Client: The target is a DUF1918 domain-containing protein from an unclassified Streptomyces, possibly a single domain of it: MTVIKIGDRVQGPYVLGVVTDVDPDDSHMPYYVQWDGNDYGLWVREGSVRPIAVAAPSDREALVARAKELLADTHHTGADVVAMAAFLAGEPGPASS

The starting minibinder is: HKLKKEEEKMIKRMLKDIFEDIALRIFAFIANLTQNIKKMTKEQKKKFEKLKKEFYKINGKIQKMNIKELKKAIIKAEKIDIELGKLLIEVLNN

In silico complex, binder last:
Amino acid sequence: MTVIKIGDRVQGPYVLGVVTDVDPDDSHMPYYVQWDGNDYGLWVREGSVRPIAVAAPSDREALVARAKELLADTHHTGADVVAMAAFLAGEPGPASS
Amino acid sequence: HKLKKEEEKMIKRMLKDIFEDIALRIFAFIANLTQNIKKMTKEQKKKFEKLKKEFYKINGKIQKMNIKELKKAIIKAEKIDIELGKLLIEVLNN
């Protein structure tokens, strides 16, 4: 019995967000989600988000798989996958120097 | 054949779903690029800000767009998605 409400932390396909508005009259796109790291959000379908109970410690293999999926349509190396996985885990990117 | 209002509503819904799928990737690219802004060259920062601004402009209007506008928005979003992905790879390899 999971009901998404204003203020809920949610997982999108790639990034986390917070539900900041709900439209009870729109059965197709009921949630406005403010995405982490962005200035704006988007009204999304109910199935696009899942409630998140607690930010889990990273499962390294799962994070790598998600990073590979996000980068699938690009020309990239294994190092790019590792950098993306670190991003998805909430870690800073590789050293800037 | 002229489209009926009910068919127009279904087409708009389908186009908004397509836009959402693209936009969810773009939001992720923007978030990642923002975390790596210190690694960007001046040219990369300028390109990032331009692409971000173009996307946010489209995103802010998406709910009020007609079918013609939605189709154009999807084409623009597809281009922005590709360019942001390429830019992110460049920045990560600086």
């Amino acid at each position: 019995m999971t009901v998404i409400k204003i203020g809920d932390r949610v997982q999108g396909p790639y990034v986390l967000g917070v539900v900041t508005d709900v439209d009870p009259d729109d059965s197709h796109m009921p949630y406005y989600v403010q995405w982490d790291g962005n200035d704006y959000g988007l009204w999304v379908r109910e199935g696009s988000v899942r409630p998140i109970a607690v930010a889990a410690p990273s499962d390294r293999e799962a994070l790598v798989a998600r990073a590979k999926e996000l980068l699938a349509d690009t020309h990239h190396t294994g190092a790019d996958v590792v950098a993306m996985a670190a991003f998805l885990a909430g870690e800073p990117g590789p050293a800037s120097s | 054949h002229k489209l009926k209002k009910e068919e127009e509503k279904m087409i708009k819904r389908m186009l908004k779903d397509i836009f959402e799928d693209i936009a969810l990737r773009i939001f992720a690219f923007i978030a990642n690029l923002t975390q790596n802004i210190k690694k960007m060259t001046k040219e990369q920062k300028k390109k990032f800000e331009k692409l971000k601004k173009e996307f946010y402009k489209i995103n802010g209007k998406i709910q009020k767009m007609n079918i013609k506008e939605l189709k154009k928005a999807i084409i623009k979003a597809e281009k922005i998605d590709i360019e942001l992905g390429k830019l992110l790879i460049e920045v990560l390899n600086n």

Consultant: Every structure and binding outcome here is a model's prediction, and none is an experimental measurement.

Client: What does Leu24His do, in the binder's first helix?

Consultant: Predicted affinity is higher, and this variant becomes the current lead. Leucine rests against the target's Pro13 and Trp35; histidine keeps both and adds Tyr14. Its flat ring probably suits this cluster of rings.

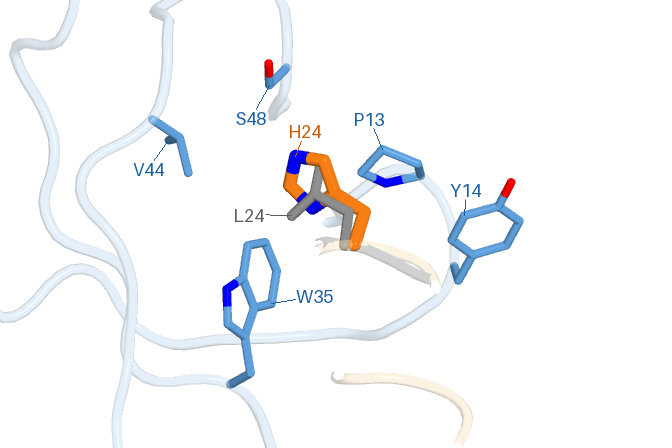
Leu24His beside the target's Pro13, Tyr14 and Trp35, with the old side chain gray, the new one orange and target residues blue. Dashes in these pictures mark polar contacts in a single prediction; a bond that most other predictions lack is treated as absent in the text.

Client: With His24 in place, what about Arg25Phe next door?

Consultant: The variant is far less likely to bind, by the model. Both side chains touch the target's Tyr14, but the binder shifts position. That shared contact doesn't explain the drop.

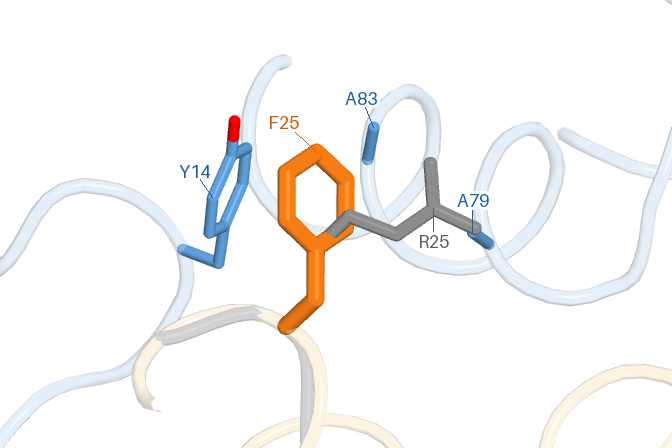
Arg25Phe near the target's Tyr14.

Client: And Ala31Arg, farther along the helix?

Consultant: Predicted affinity falls sharply, and the model cannot place the binder reliably. Alanine sits against the target's Gly37, where there may be too little room for a long, charged side chain.

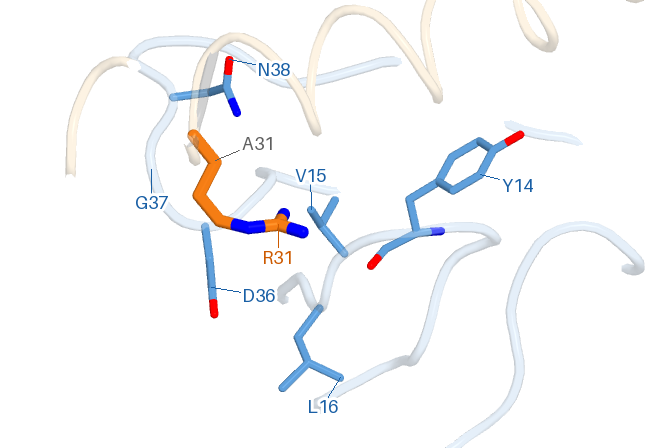
Ala31Arg near the target's Asp36, Gly37 and Asn38, overlaid on the earlier pose.

Client: How does Lys16Arg fare?

Consultant: Much lower predicted affinity follows. Arginine keeps lysine's positive charge and its contact with the target's Met29, so the contacts leave this large loss unexplained.

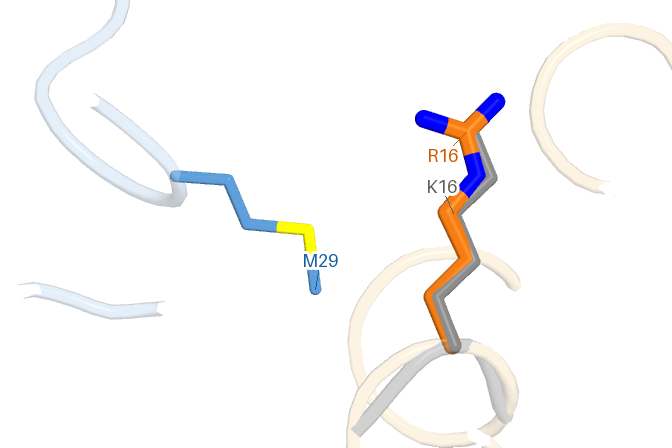
Lys16Arg beside the target's Met29.

Client: What happens with Phe27Trp?

Consultant: By the model, binding becomes far less likely, with no dependable pose. Phenylalanine nestles among the target's Trp35, Asn38, Gly41 and Leu42, and its backbone hydrogen-bonds to Asn38. Tryptophan's double ring may be too bulky there.

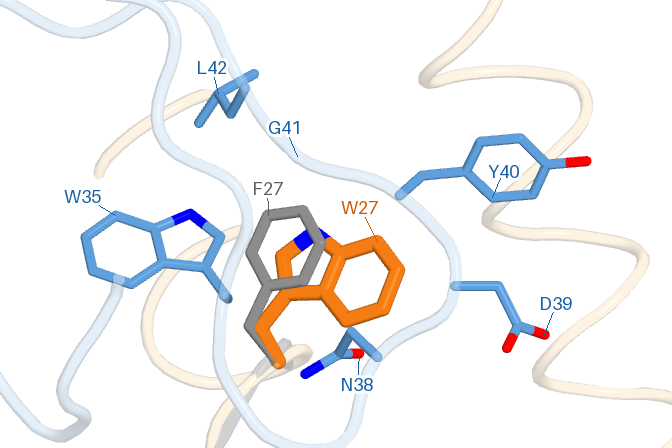
Phe27Trp among the target's Trp35, Asn38, Gly41 and Leu42, overlaid on the earlier pose.

Client: What about Glu20Ile, also in the first helix?

Consultant: Predicted affinity is far lower, and the binder's placement becomes uncertain. Glutamate lies against the target's Leu42 and Val44, forms a salt bridge with Arg45, and hydrogen-bonds to Ser48 and the Arg45 backbone. Isoleucine's side chain can make none of those polar links, which likely accounts for the loss.

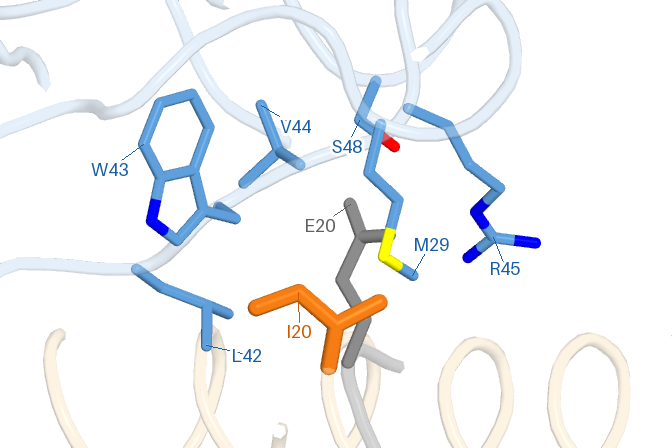
Glu20Ile near the target's Leu42, Val44, Arg45 and Ser48, overlaid on the earlier pose.

Client: Back at position 27, what does Phe27Tyr give?

Consultant: This variant is less likely to bind, by the model. Tyrosine keeps phenylalanine's contacts, reaches the target's Tyr40 and hydrogen-bonds to the Gly41 backbone. Extra contacts need not help: accommodating the hydroxyl may cost more than it returns.

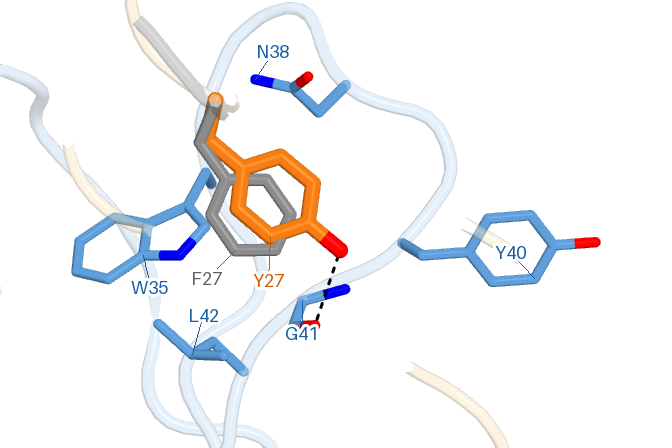
Phe27Tyr among the target's Trp35, Asn38, Tyr40, Gly41 and Leu42.

Client: And Asp17Glu, in the same helix?

Consultant: Predicted affinity is essentially unchanged, so the current lead keeps aspartate. Either acid hydrogen-bonds to the target's His28 and engages Arg45 through packing, a salt bridge and a backbone hydrogen bond. The extra length seems tolerated.

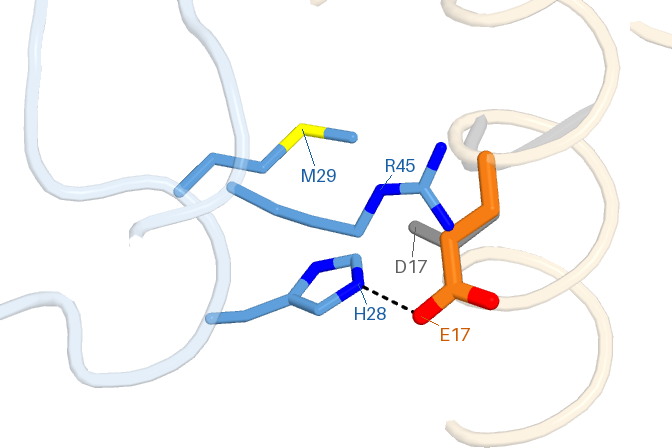
Asp17Glu beside the target's His28 and Arg45.

Client: How does Phe27Leu compare?

Consultant: It lowers predicted affinity. Leucine retains the target's Trp35, Asn38 and Leu42 but loses Gly41, while Leu42 exchanges contact with the binder's Glu20 for Ala23. Together with tryptophan and tyrosine, this suggests a site fitted to phenylalanine's size and nonpolar ring.

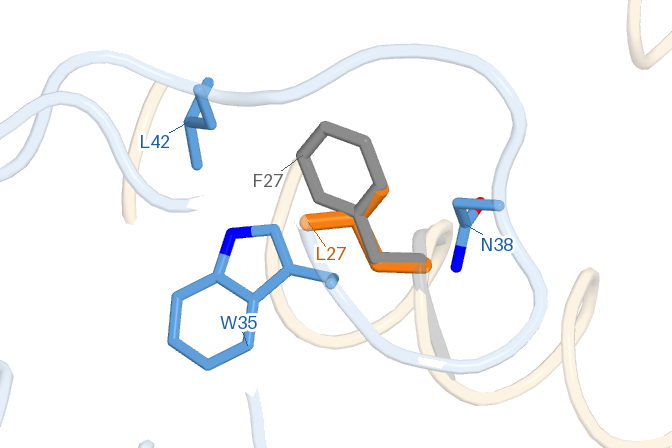
Phe27Leu beside the target's Trp35, Asn38 and Leu42.

Client: What does His24Arg do?

Consultant: The model makes binding much less likely and finds no convincing arrangement. Histidine fits against the target's Pro13, Tyr14 and Trp35, a largely nonpolar patch that may reject arginine's length and charge.

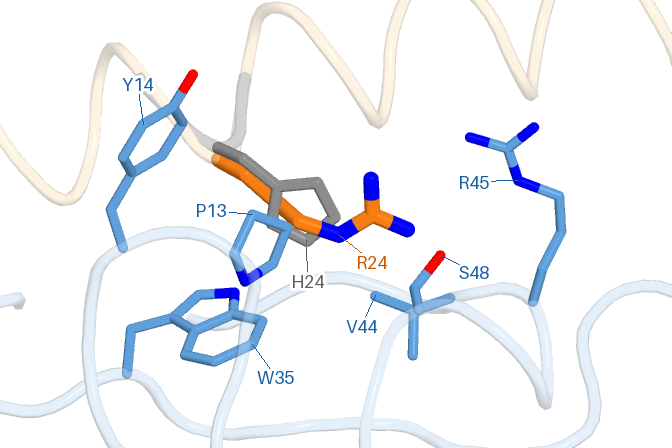
His24Arg near the target's Pro13, Tyr14 and Trp35, overlaid on the earlier pose.

Client: And the opposite charge, His24Glu?

Consultant: Predicted affinity drops steeply here too. Glutamate still touches the target's Pro13 and Tyr14 but loses Trp35. Since leucine and histidine both fare better than either charged residue, the patch appears to prefer a neutral side chain that reaches Trp35.

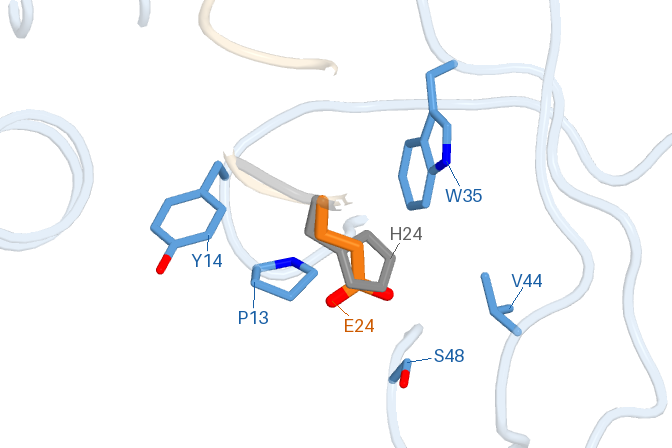
His24Glu near the target's Pro13, Tyr14 and Trp35.

Client: What about Thr34Arg, near the end of the first helix?

Consultant: The variant is more likely to bind, by the model, and becomes the current lead, keeping His24. Threonine only grazes the target's Gly37, whereas arginine lies against it and forms a salt bridge with Asp39. Reaching that acidic loop residue plausibly supplies the gain.

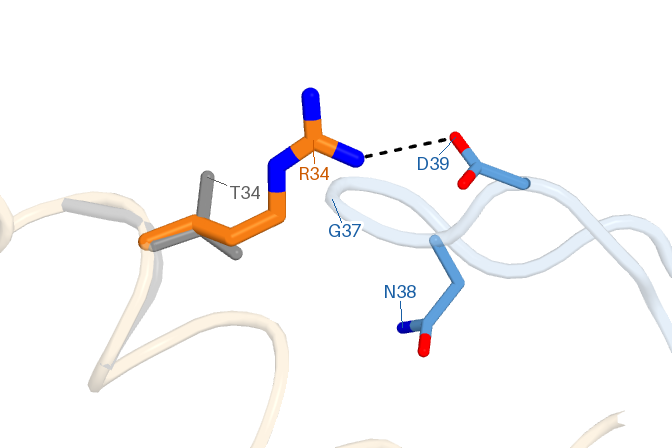
Thr34Arg beside the target's Gly37 and Asp39.

Client: On that background, what does Phe19Ile do?

Consultant: Predicted affinity goes down. Phenylalanine leans on the target's Leu42, while the shorter isoleucine has no lasting contact. The binder's Ala23 picks up Leu42, but its Phe27 loses Gly41. In the current lead, the binder's Arg25 also forms a salt bridge with the target's Asp73 and a hydrogen bond to the Glu69 backbone; both disappear. The ring may help seat the whole helix.

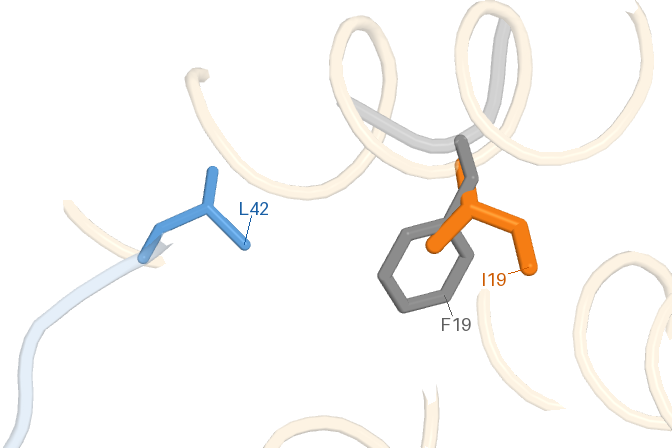
Phe19Ile near the target's Leu42.

Client: And Ala23Val, a turn away?

Consultant: Binding is less likely, by the model. Valine makes fuller contact with the target's Leu42, which alanine just brushes. However, the binder's Phe19 loses Leu42, its Phe27 loses Gly41, and its Arg25 loses a hydrogen bond to the target's Leu70 backbone. The added bulk seems to displace its neighbors.

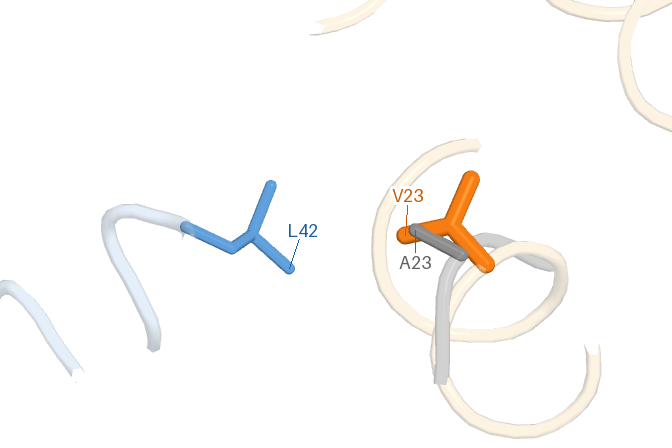
Ala23Val beside the target's Leu42.

Client: What does Asp17Glu do with Arg34 present?

Consultant: Again, predicted affinity holds about level, and aspartate stays. Glutamate preserves the links to the target's His28 and Arg45 and adds packing against His28, with no evident benefit.

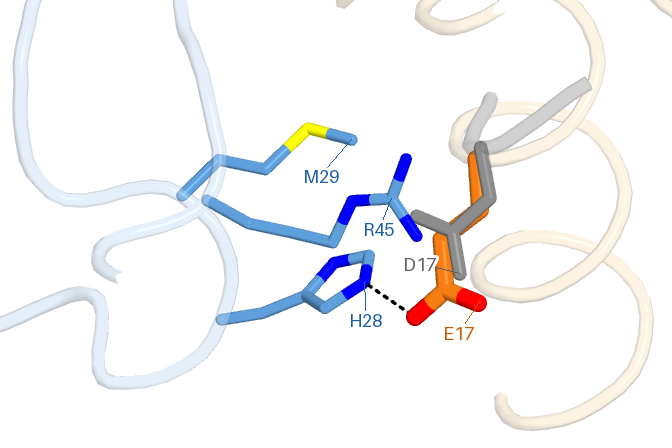
Asp17Glu beside the target's His28 and Arg45.

Client: What about Gln63Val, in the second helix?

Consultant: The model finds it about equally likely to bind, and the current lead keeps glutamine. Glutamine rests on the target's Trp43, which valine scarcely reaches, so that contact probably contributes little.

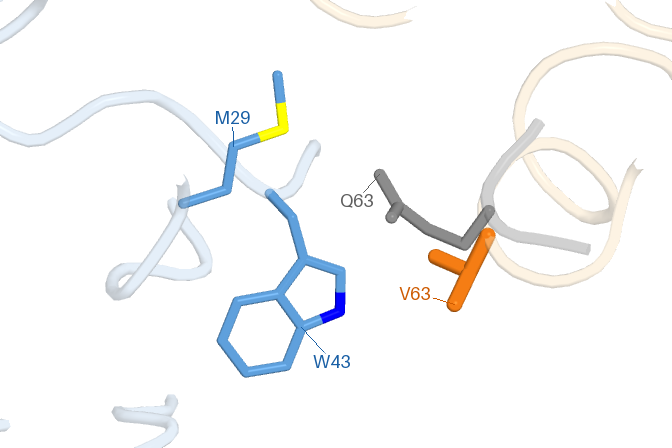
Gln63Val near the target's Trp43.

Client: And Ile30Ser, in the first helix?

Consultant: Predicted affinity is lower. Serine replaces isoleucine's packing against the target's Asn38 with a hydrogen bond. The binder's Ala23, Phe27 and Phe29 gain contacts with the target's Leu42, Tyr40 and Met84, respectively. Meanwhile, the binder's Phe19 and Glu20 lose Leu42, and its Arg25 loses the Asp73 salt bridge. Isoleucine's bulk may help hold the helix in position.

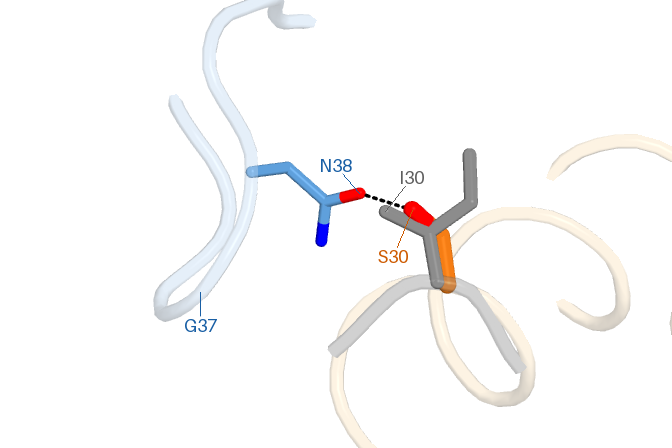
Ile30Ser beside the target's Gly37 and Asn38.

Client: Which design comes out best overall?

Consultant: The one carrying Leu24His and Thr34Arg, with higher predicted affinity than the start and a confidently modelled interface: HKLKKEEEKMIKRMLKDIFEDIAHRIFAFIANLRQNIKKMTKEQKKKFEKLKKEFYKINGKIQKMNIKELKKAIIKAEKIDIELGKLLIEVLNN

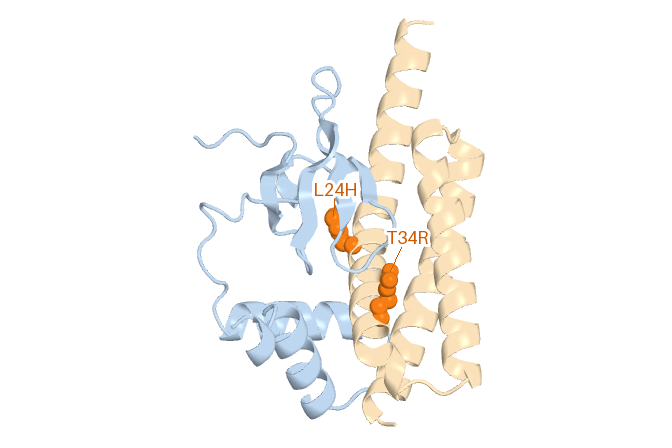
The final complex, with the target pale blue, the binder pale orange, and His24 and Arg34 as orange spheres.

Client: What does this target want from a binder?

Consultant: The predictions favor a first helix that combines snug packing with well-placed charges. Binder position 27 suits phenylalanine against the target's Trp35 and Leu42, and position 24 suits histidine against Pro13, Tyr14 and Trp35. The binder's Phe19 and Ile30 supply nonpolar bulk, while positions 23 and 31 do better as alanine than with the larger residues tried.

For charge, the model favors the binder's Glu20 and either acid at 17 facing the target's Arg45, and arginine at 34 reaching Asp39. It also prefers lysine to arginine at 16, and arginine to phenylalanine at 25. Position 63 looks permissive. Other modelled contacts, such as the binder's Tyr56 with the target's Asn38 and its Asn93 with Asp80, remain untested by mutation.

The predictions argue against charge at 24, a larger, smaller or more polar residue at 27, removing the acid at 20, and trimming 19 or 30. A new contact is no guarantee of higher predicted affinity, especially when it disturbs those around it.